# A helical minibinder on the sheet of NapD

The target is the chaperone NapD from Alphaproteobacteria: MSEHHLSSLVIHAKPAQLDDVARRLEAEGCEVHVRSEHGKLVVTLEAPSQSVLNDTLTRIQLLPGVLAATLVYHHVDDADPGAVGPSQVQPQETRA

The starting design is an 82-residue minibinder: SDREEFREAMRRVAAVLRAIFEEEVRDIEEEARRSGDEALARRRIERLRRDTQRAYEALRRKLKRLFDASEALERARLGLNN

In silico complex, binder last:
């Protein structure tokens, strides 16, 4: 119930730091499915909201040894309170 | 539909896994050309293929669980029983 959002990612890491990056990704809540000797990791990240997912993705991109994070697929649950949807549409205006 | 979104997700996963697999195969084949050990290369590629398939199935199980849950909620909201 609390894991309604998922991103699947390819993480490009420095090969020499692959093991450390994998451990840090797991500490961020990722499941590592593939590790390549070329420094590629295929991971999934589940989160209870879009906001948590995005914050975690930002931290992952800043991890030492991470060169890039490429989105493979992103699943968003319509019931997520933090998701941008029809019920959260706000006028884009500044009526001072 | 959720069914089409699941298929798309799995296509993207497969494409990524295939790309990584093919990159690793190229390296194994290049090493085999330098060493002359073609039997080792075939064994390594077969192991890599099994590991890649295992990863695909693990990703498939995780994604299917999420899409099945999402589909059930959407059907309930629309009044569709399944």

The site is mostly β-strands, with adjoining loops. Binder helix 1 runs across target Y73, V72, V10 and K40 to the loop at E37 and H38. Helix 2 lies over target H33, T44, L6 and H75, passing the acidic pair E31 and E46. Every structure and binding effect described here is computed, not measured. Each trial makes one or more replacements in the working design, the best variant up to that point.

## Polar contacts around the site

Trial 1 is D27→P. Binding-wise, this variant is predicted to be severely impaired. Binder D27 rests against target H38 and hydrogen bonds to it, whereas the proline variant has no reliable placement on the target. Proline cannot make that side-chain bond and lacks the backbone NH that a helix needs, so it may both remove a contact and distort helix 1.

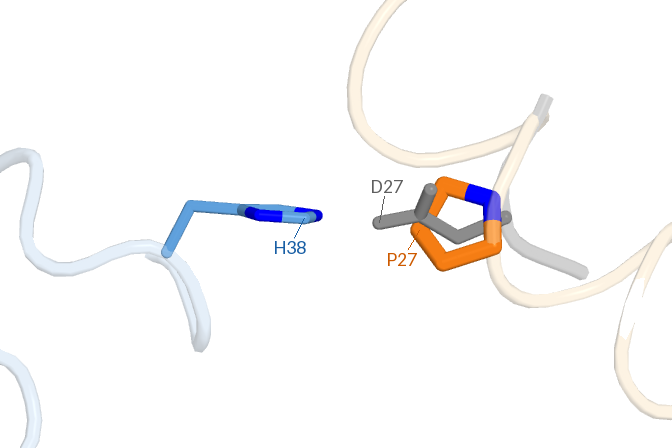
D27→P beside target H38, with the variant laid onto the earlier pose, the old side chain gray, the new one orange and the target blue. Only one of the repeated predictions is pictured each time, with dashes for its possible hydrogen bonds; some don't hold up in repeat predictions, and the text doesn't count them.

Trial 2 adds K62→E to the binder, which should make binding much weaker. K62, on helix 2, lies against target L6, T44 and E46 and forms salt bridges with E31 and E46. With glutamate, no dependable bound arrangement emerges. A likely reason is that a negative charge now faces two carboxylates, turning attraction into repulsion.

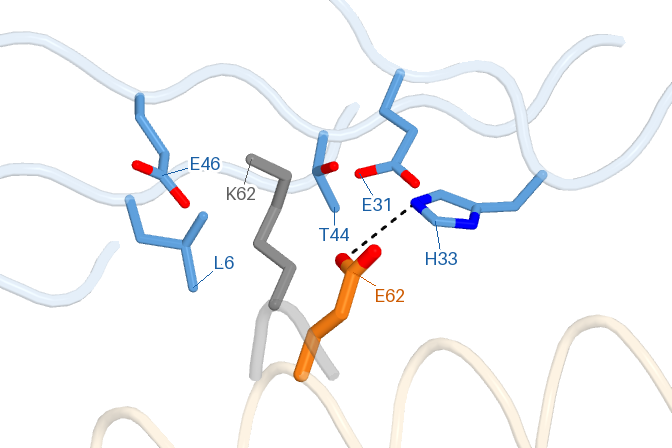
K62→E among target L6, E31, H33, T44 and E46.

In trial 3, the S70→T + E74→W variant, set against the working design, is a weaker predicted binder. On helix 2, S70 grazes target H75, and threonine only brushes H75 and D77. Tryptophan removes the like-charge pairing of binder E74 with target D78 but finds no lasting partner. Elsewhere, binder R44 and L66 gain contacts with target E37 and H75, while binder R12, L63 and F67 lose theirs with V72, L6 and H75, respectively. That lost packing may be the cost, but neither replacement can be singled out.

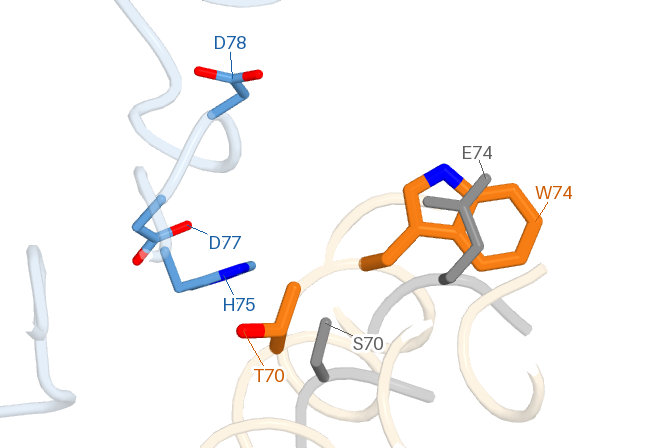
S70→T + E74→W near target H75, D77 and D78.

Trial 4 is E24→Q + K62→Q, and predicted binding is greatly impaired. Binder E24, on helix 1, hydrogen bonds to target S36 and the backbone of E37, while K62 serves the acidic pair. Glutamine can still form hydrogen bonds, but it has no charge, and the variant's position on the target becomes uncertain. Charge may therefore matter at either site or both.

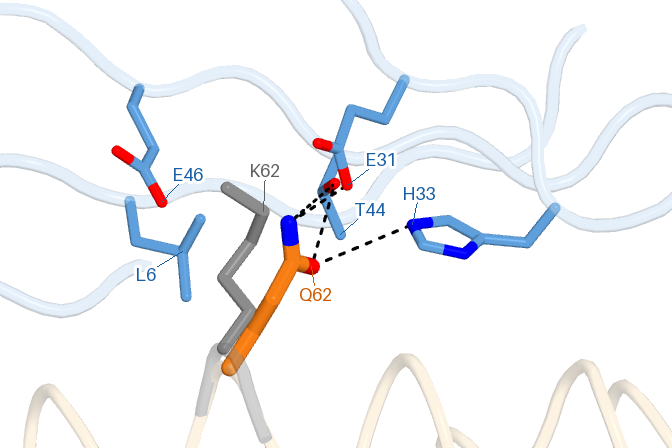
The K62→Q half of the pair, with target L6, E31, H33, T44 and E46.

## Helix 1 along the sheet

In trial 5, introducing A9→F should weaken binding sharply. The methyl group of binder A9 sits against target Y73. A phenyl ring might seem a natural partner for tyrosine, yet the variant yields no convincing complex. The helix probably passes too close to the target here to admit a ring.

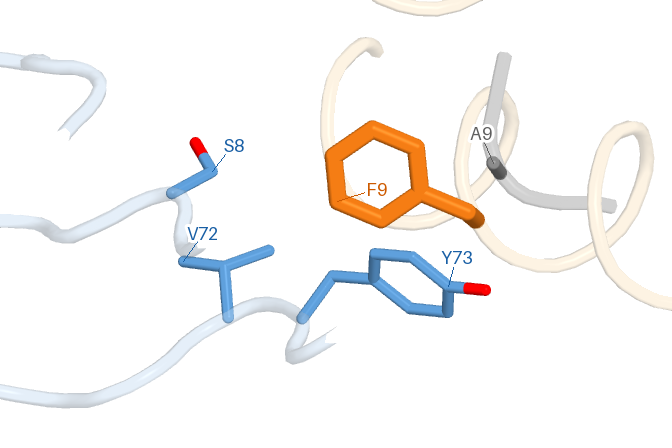
A9→F with target S8, V72 and Y73.

Trial 6, R12→I + D27→P, is expected to bind far more weakly than the working design. Binder R12 leans on target V72, and D27 bonds to target H38. The new contacts cannot be read because the variant's placement is unreliable. The proline is very damaging alone, so this result says little about isoleucine at position 12.

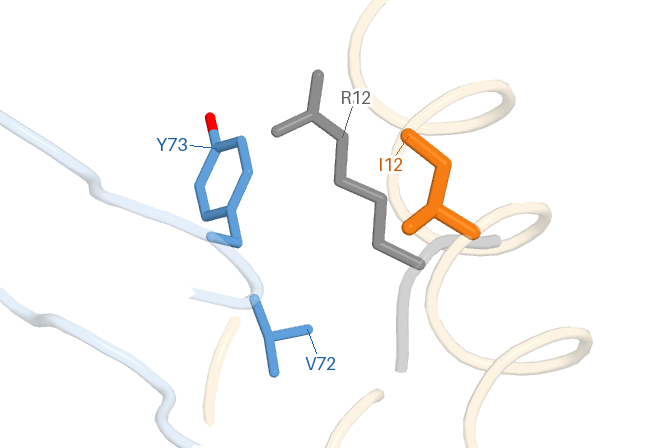
R12→I near target V72 and Y73, with the variant overlaid on the earlier pose.

Trial 7 combines A9→L + R65→N, and computed binding is badly impaired. Binder A9 touches target Y73, whereas R65, on helix 2, has no regular partner on the target. The variant has no well-defined binding position. Together with the phenylalanine result, this suggests that position 9 has little room, although asparagine, a poor helix former, could also contribute.

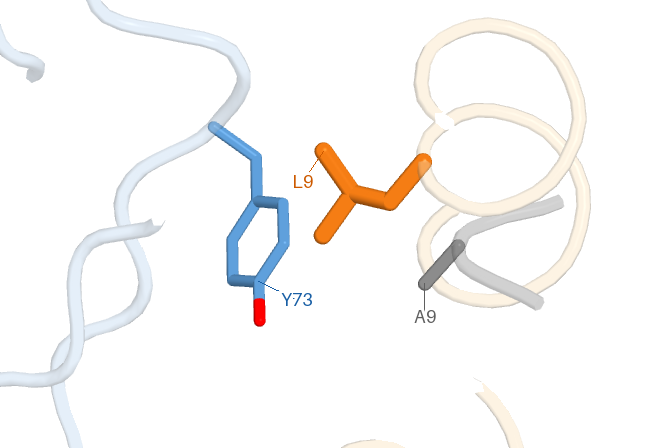
A9→L beside target Y73.

Trial 8 adds E5→L + V16→F, which should make binding far weaker. Binder E5 only skims target Y73, but V16 nestles against target V10 and V72, a small hydrophobic patch well matched to valine. No trustworthy complex is obtained for the variant. Crowding by phenylalanine is a plausible cause, though the two replacements are not tested separately.

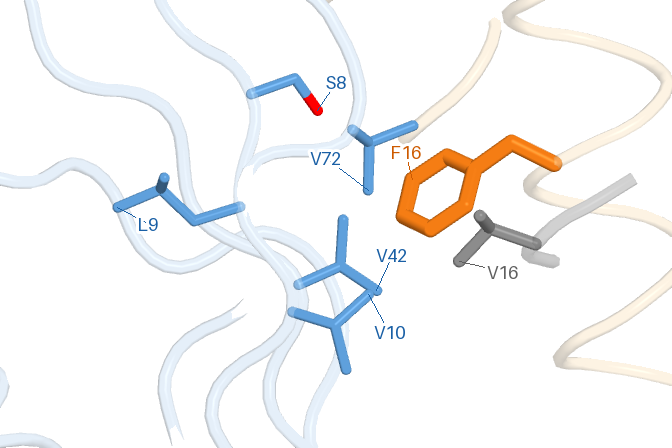
V16→F with target S8, L9, V10, V42 and V72.

In trial 9, the R12→S + E23→D variant is a much weaker predicted binder than the working design. Binder R12 covers target V72, while E23 touches target H38 and forms a salt bridge with K40. Both replacements shorten the side chain, and the binder can no longer be placed with confidence. Aspartate keeps its charge, so lost reach may matter, as may the loss of arginine's charge.

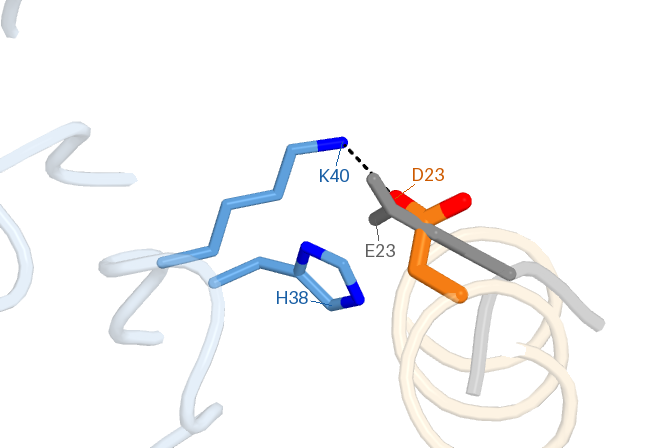
E23→D beside target H38 and K40.

## The middle of the sheet

Trial 10 makes K62→Q alone, still in the starting design. Binding-wise, the variant is predicted to be impaired. Glutamine cannot reproduce lysine's salt bridges with target E31 and E46, and the bound arrangement is again uncertain. Neutralizing this position costs less than reversing its charge, which fits an electrostatic role. The larger loss in trial 4 suggests that E24→Q does additional harm there.

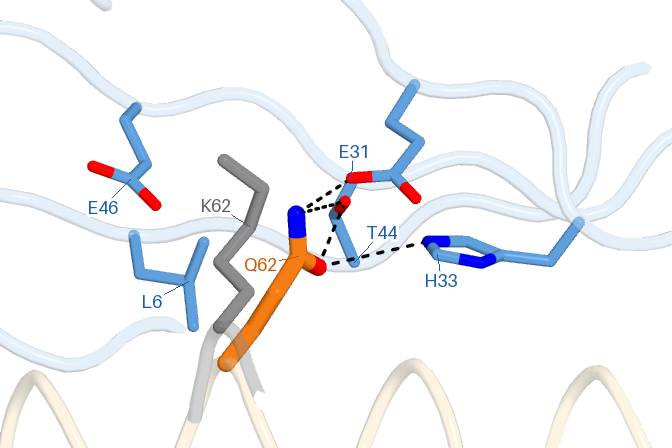
K62→Q among target L6, E31, H33, T44 and E46.

In trial 11, adding L63→Y to the binder should make binding much tighter. Leucine at this helix 2 position contacts only target L6. Tyrosine keeps that contact, reaches target Y73, and hydrogen bonds to S8 and the backbone of Y73. Its ring supplies packing while its hydroxyl meets polar groups on the sheet, a combination that probably explains the gain. Binder R12, L59 and L66 also pick up target Y73, T44 and H4, respectively, although binder F67 leaves Y73. This variant becomes the working design.

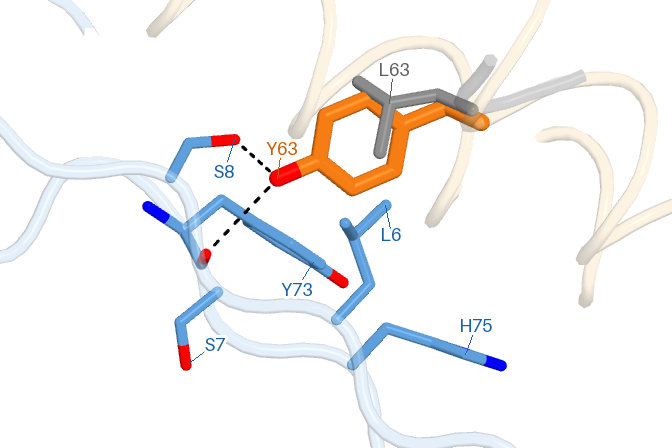
L63→Y with target L6, S7, S8, Y73 and H75.

Trial 12, V13→Y, set against the new working design, is a far weaker predicted binder. V13, on helix 1, is barely within reach of target V72. Tyrosine presses against target V72 and S8 and hydrogen bonds to S8, but the binder shifts. Binder R12 loses target V72 and Y73, and V16 loses V10, while binder I20 gains V10 and E24 engages H38. The ring appears to make its own contacts by displacing existing ones, and valine stays.

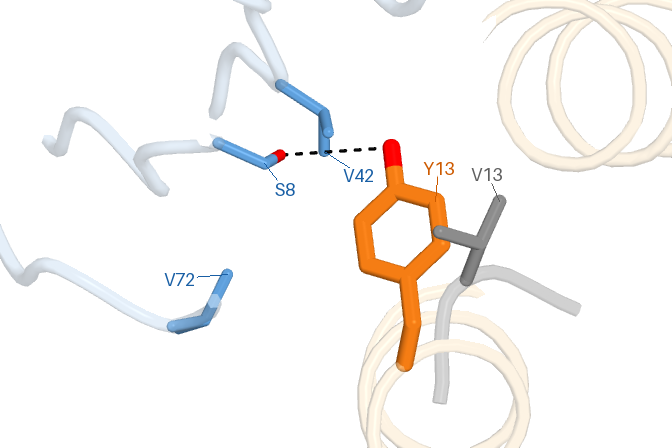
V13→Y with target S8, V42 and V72.

## Helix 2 and its partners

Trial 13 is L73→H, and predicted binding is greatly improved. Binder L73 only grazes target A79. Histidine settles against that loop residue and hydrogen bonds to target D77, suggesting that this acidic edge suits a polar ring better than a hydrocarbon. Binder Y63 also gains a bond to the backbone of target S8, L66 meets target D77, and S70 bonds to target H75. H73 joins Y63 in the working design.

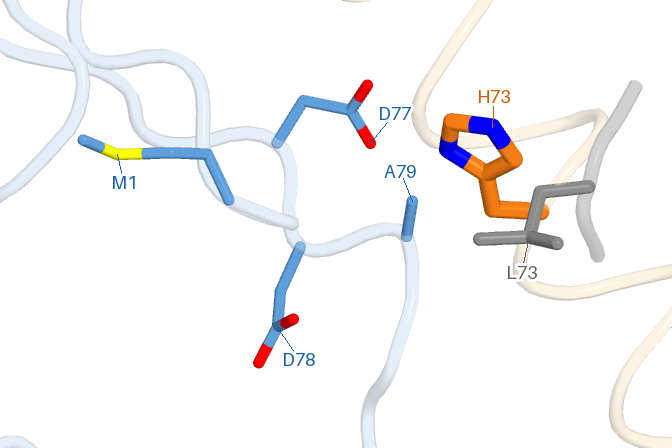
L73→H near target M1, D77, D78 and A79.

Trial 14 applies Y63→L, which should make binding much weaker. The tyrosine's packing against target L6, S8 and Y73 and all its hydrogen bonds give way to a glancing contact with L6. Binder E8, L59 and L66 lose contacts too, and a new salt bridge from binder R44 to target E37 does not compensate. Tyrosine thus appears to matter even with binder H73 present, and it is retained.

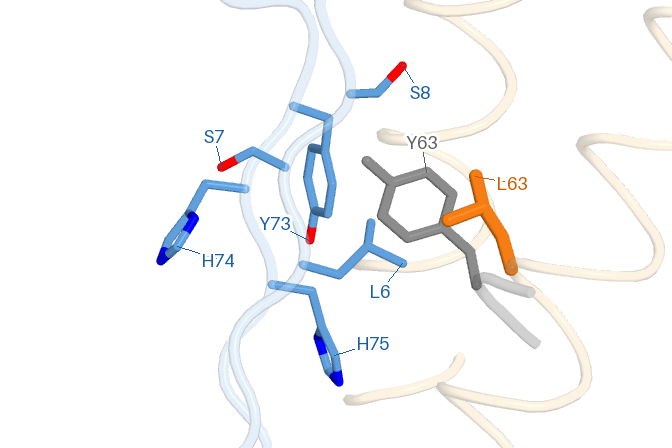
Y63→L with target L6, S7, S8, Y73, H74 and H75.

In trial 15, the L66→F variant is expected to bind more weakly than the working design. Binder L66 lies among target H4, L6, H75 and D77, and phenylalanine trades D77 for E46. Binder K62 gains a hydrogen bond to target T44, while L59 loses touch with it. The larger ring may disturb neighboring packing, but these contacts offer no clear explanation. Leucine stays.

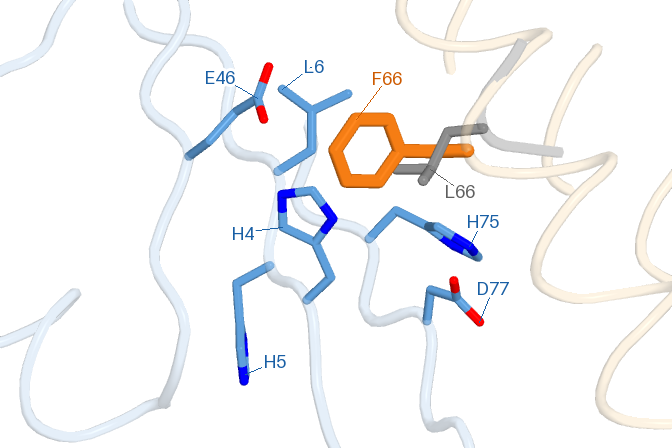
L66→F among target H4, H5, L6, E46, H75 and D77.

Trial 16 is D2→L + L59→I. Binding-wise, the variant is predicted to be improved. D2, at the start of helix 1, has no stable target contact, and leucine there just brushes target H75. Binder I59 rests on target H33 and T44, as L59 does. Binder S70 exchanges packing against target D77 for a backbone hydrogen bond to it. These small differences do not reveal which replacement helps, and both are carried forward.

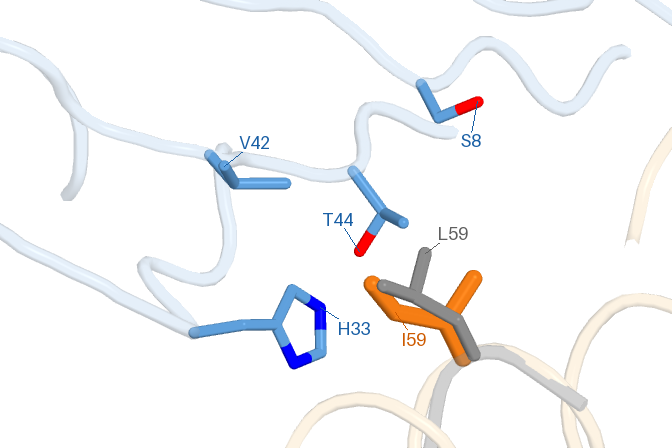
L59→I with target S8, H33, V42 and T44.

In trial 17, adding L66→V should leave binding about the same. Valine keeps target H4, L6 and H75 but loses D77, while binder K62 and S70 gain packing against target E31 and D77, respectively. Both valine and phenylalanine give up D77, so bulk is the likelier reason for phenylalanine's penalty. The working design keeps L66.

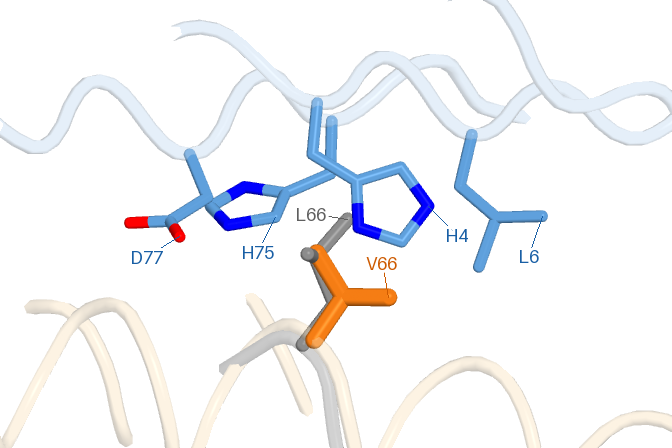
L66→V among target H4, L6, H75 and D77.

## The interface as a whole

The best design carries D2→L + L59→I + L63→Y + L73→H and is predicted to bind far better than the starting design.

Its sequence is: SLREEFREAMRRVAAVLRAIFEEEVRDIEEEARRSGDEALARRRIERLRRDTQRAYEAIRRKYKRLFDASEAHERARLGLNN

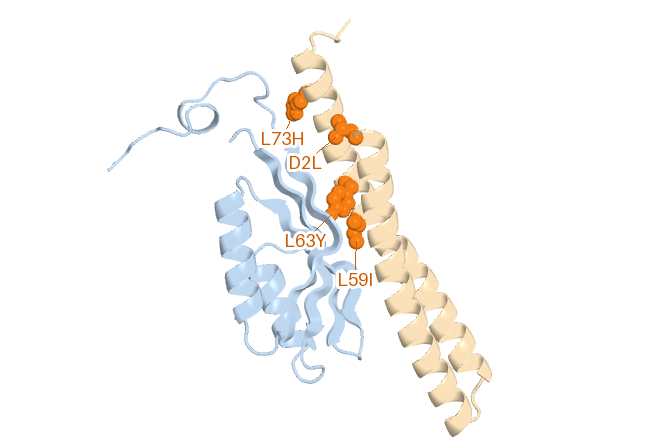
The final complex, with the target pale blue, the binder pale orange and the side chains that differ from the start as orange spheres.

On helix 2, the predictions favor side chains that combine packing with a polar interaction. Tyrosine at binder position 63 covers target L6 and bonds to S8 and the Y73 backbone. Histidine at 73 bonds to target D77, and lysine at 62 pairs with target E31 and E46. Aliphatic residues suit the positions nearby: leucine or valine at 66, and isoleucine at 59, which is favored in company with leucine at 2.

On helix 1, the predictions favor keeping alanine at 9 and valine at 13 and 16, where space against the sheet seems limited. They also favor keeping binder R12 over target V72, and the acidic E23, E24 and D27 facing the target's S36 to K40 stretch, although the evidence for 12, 16, 23 and 24 comes from paired replacements. They argue against proline at 27, a neutral or negative residue at 62, and bulky rings at 9, 13 or 66.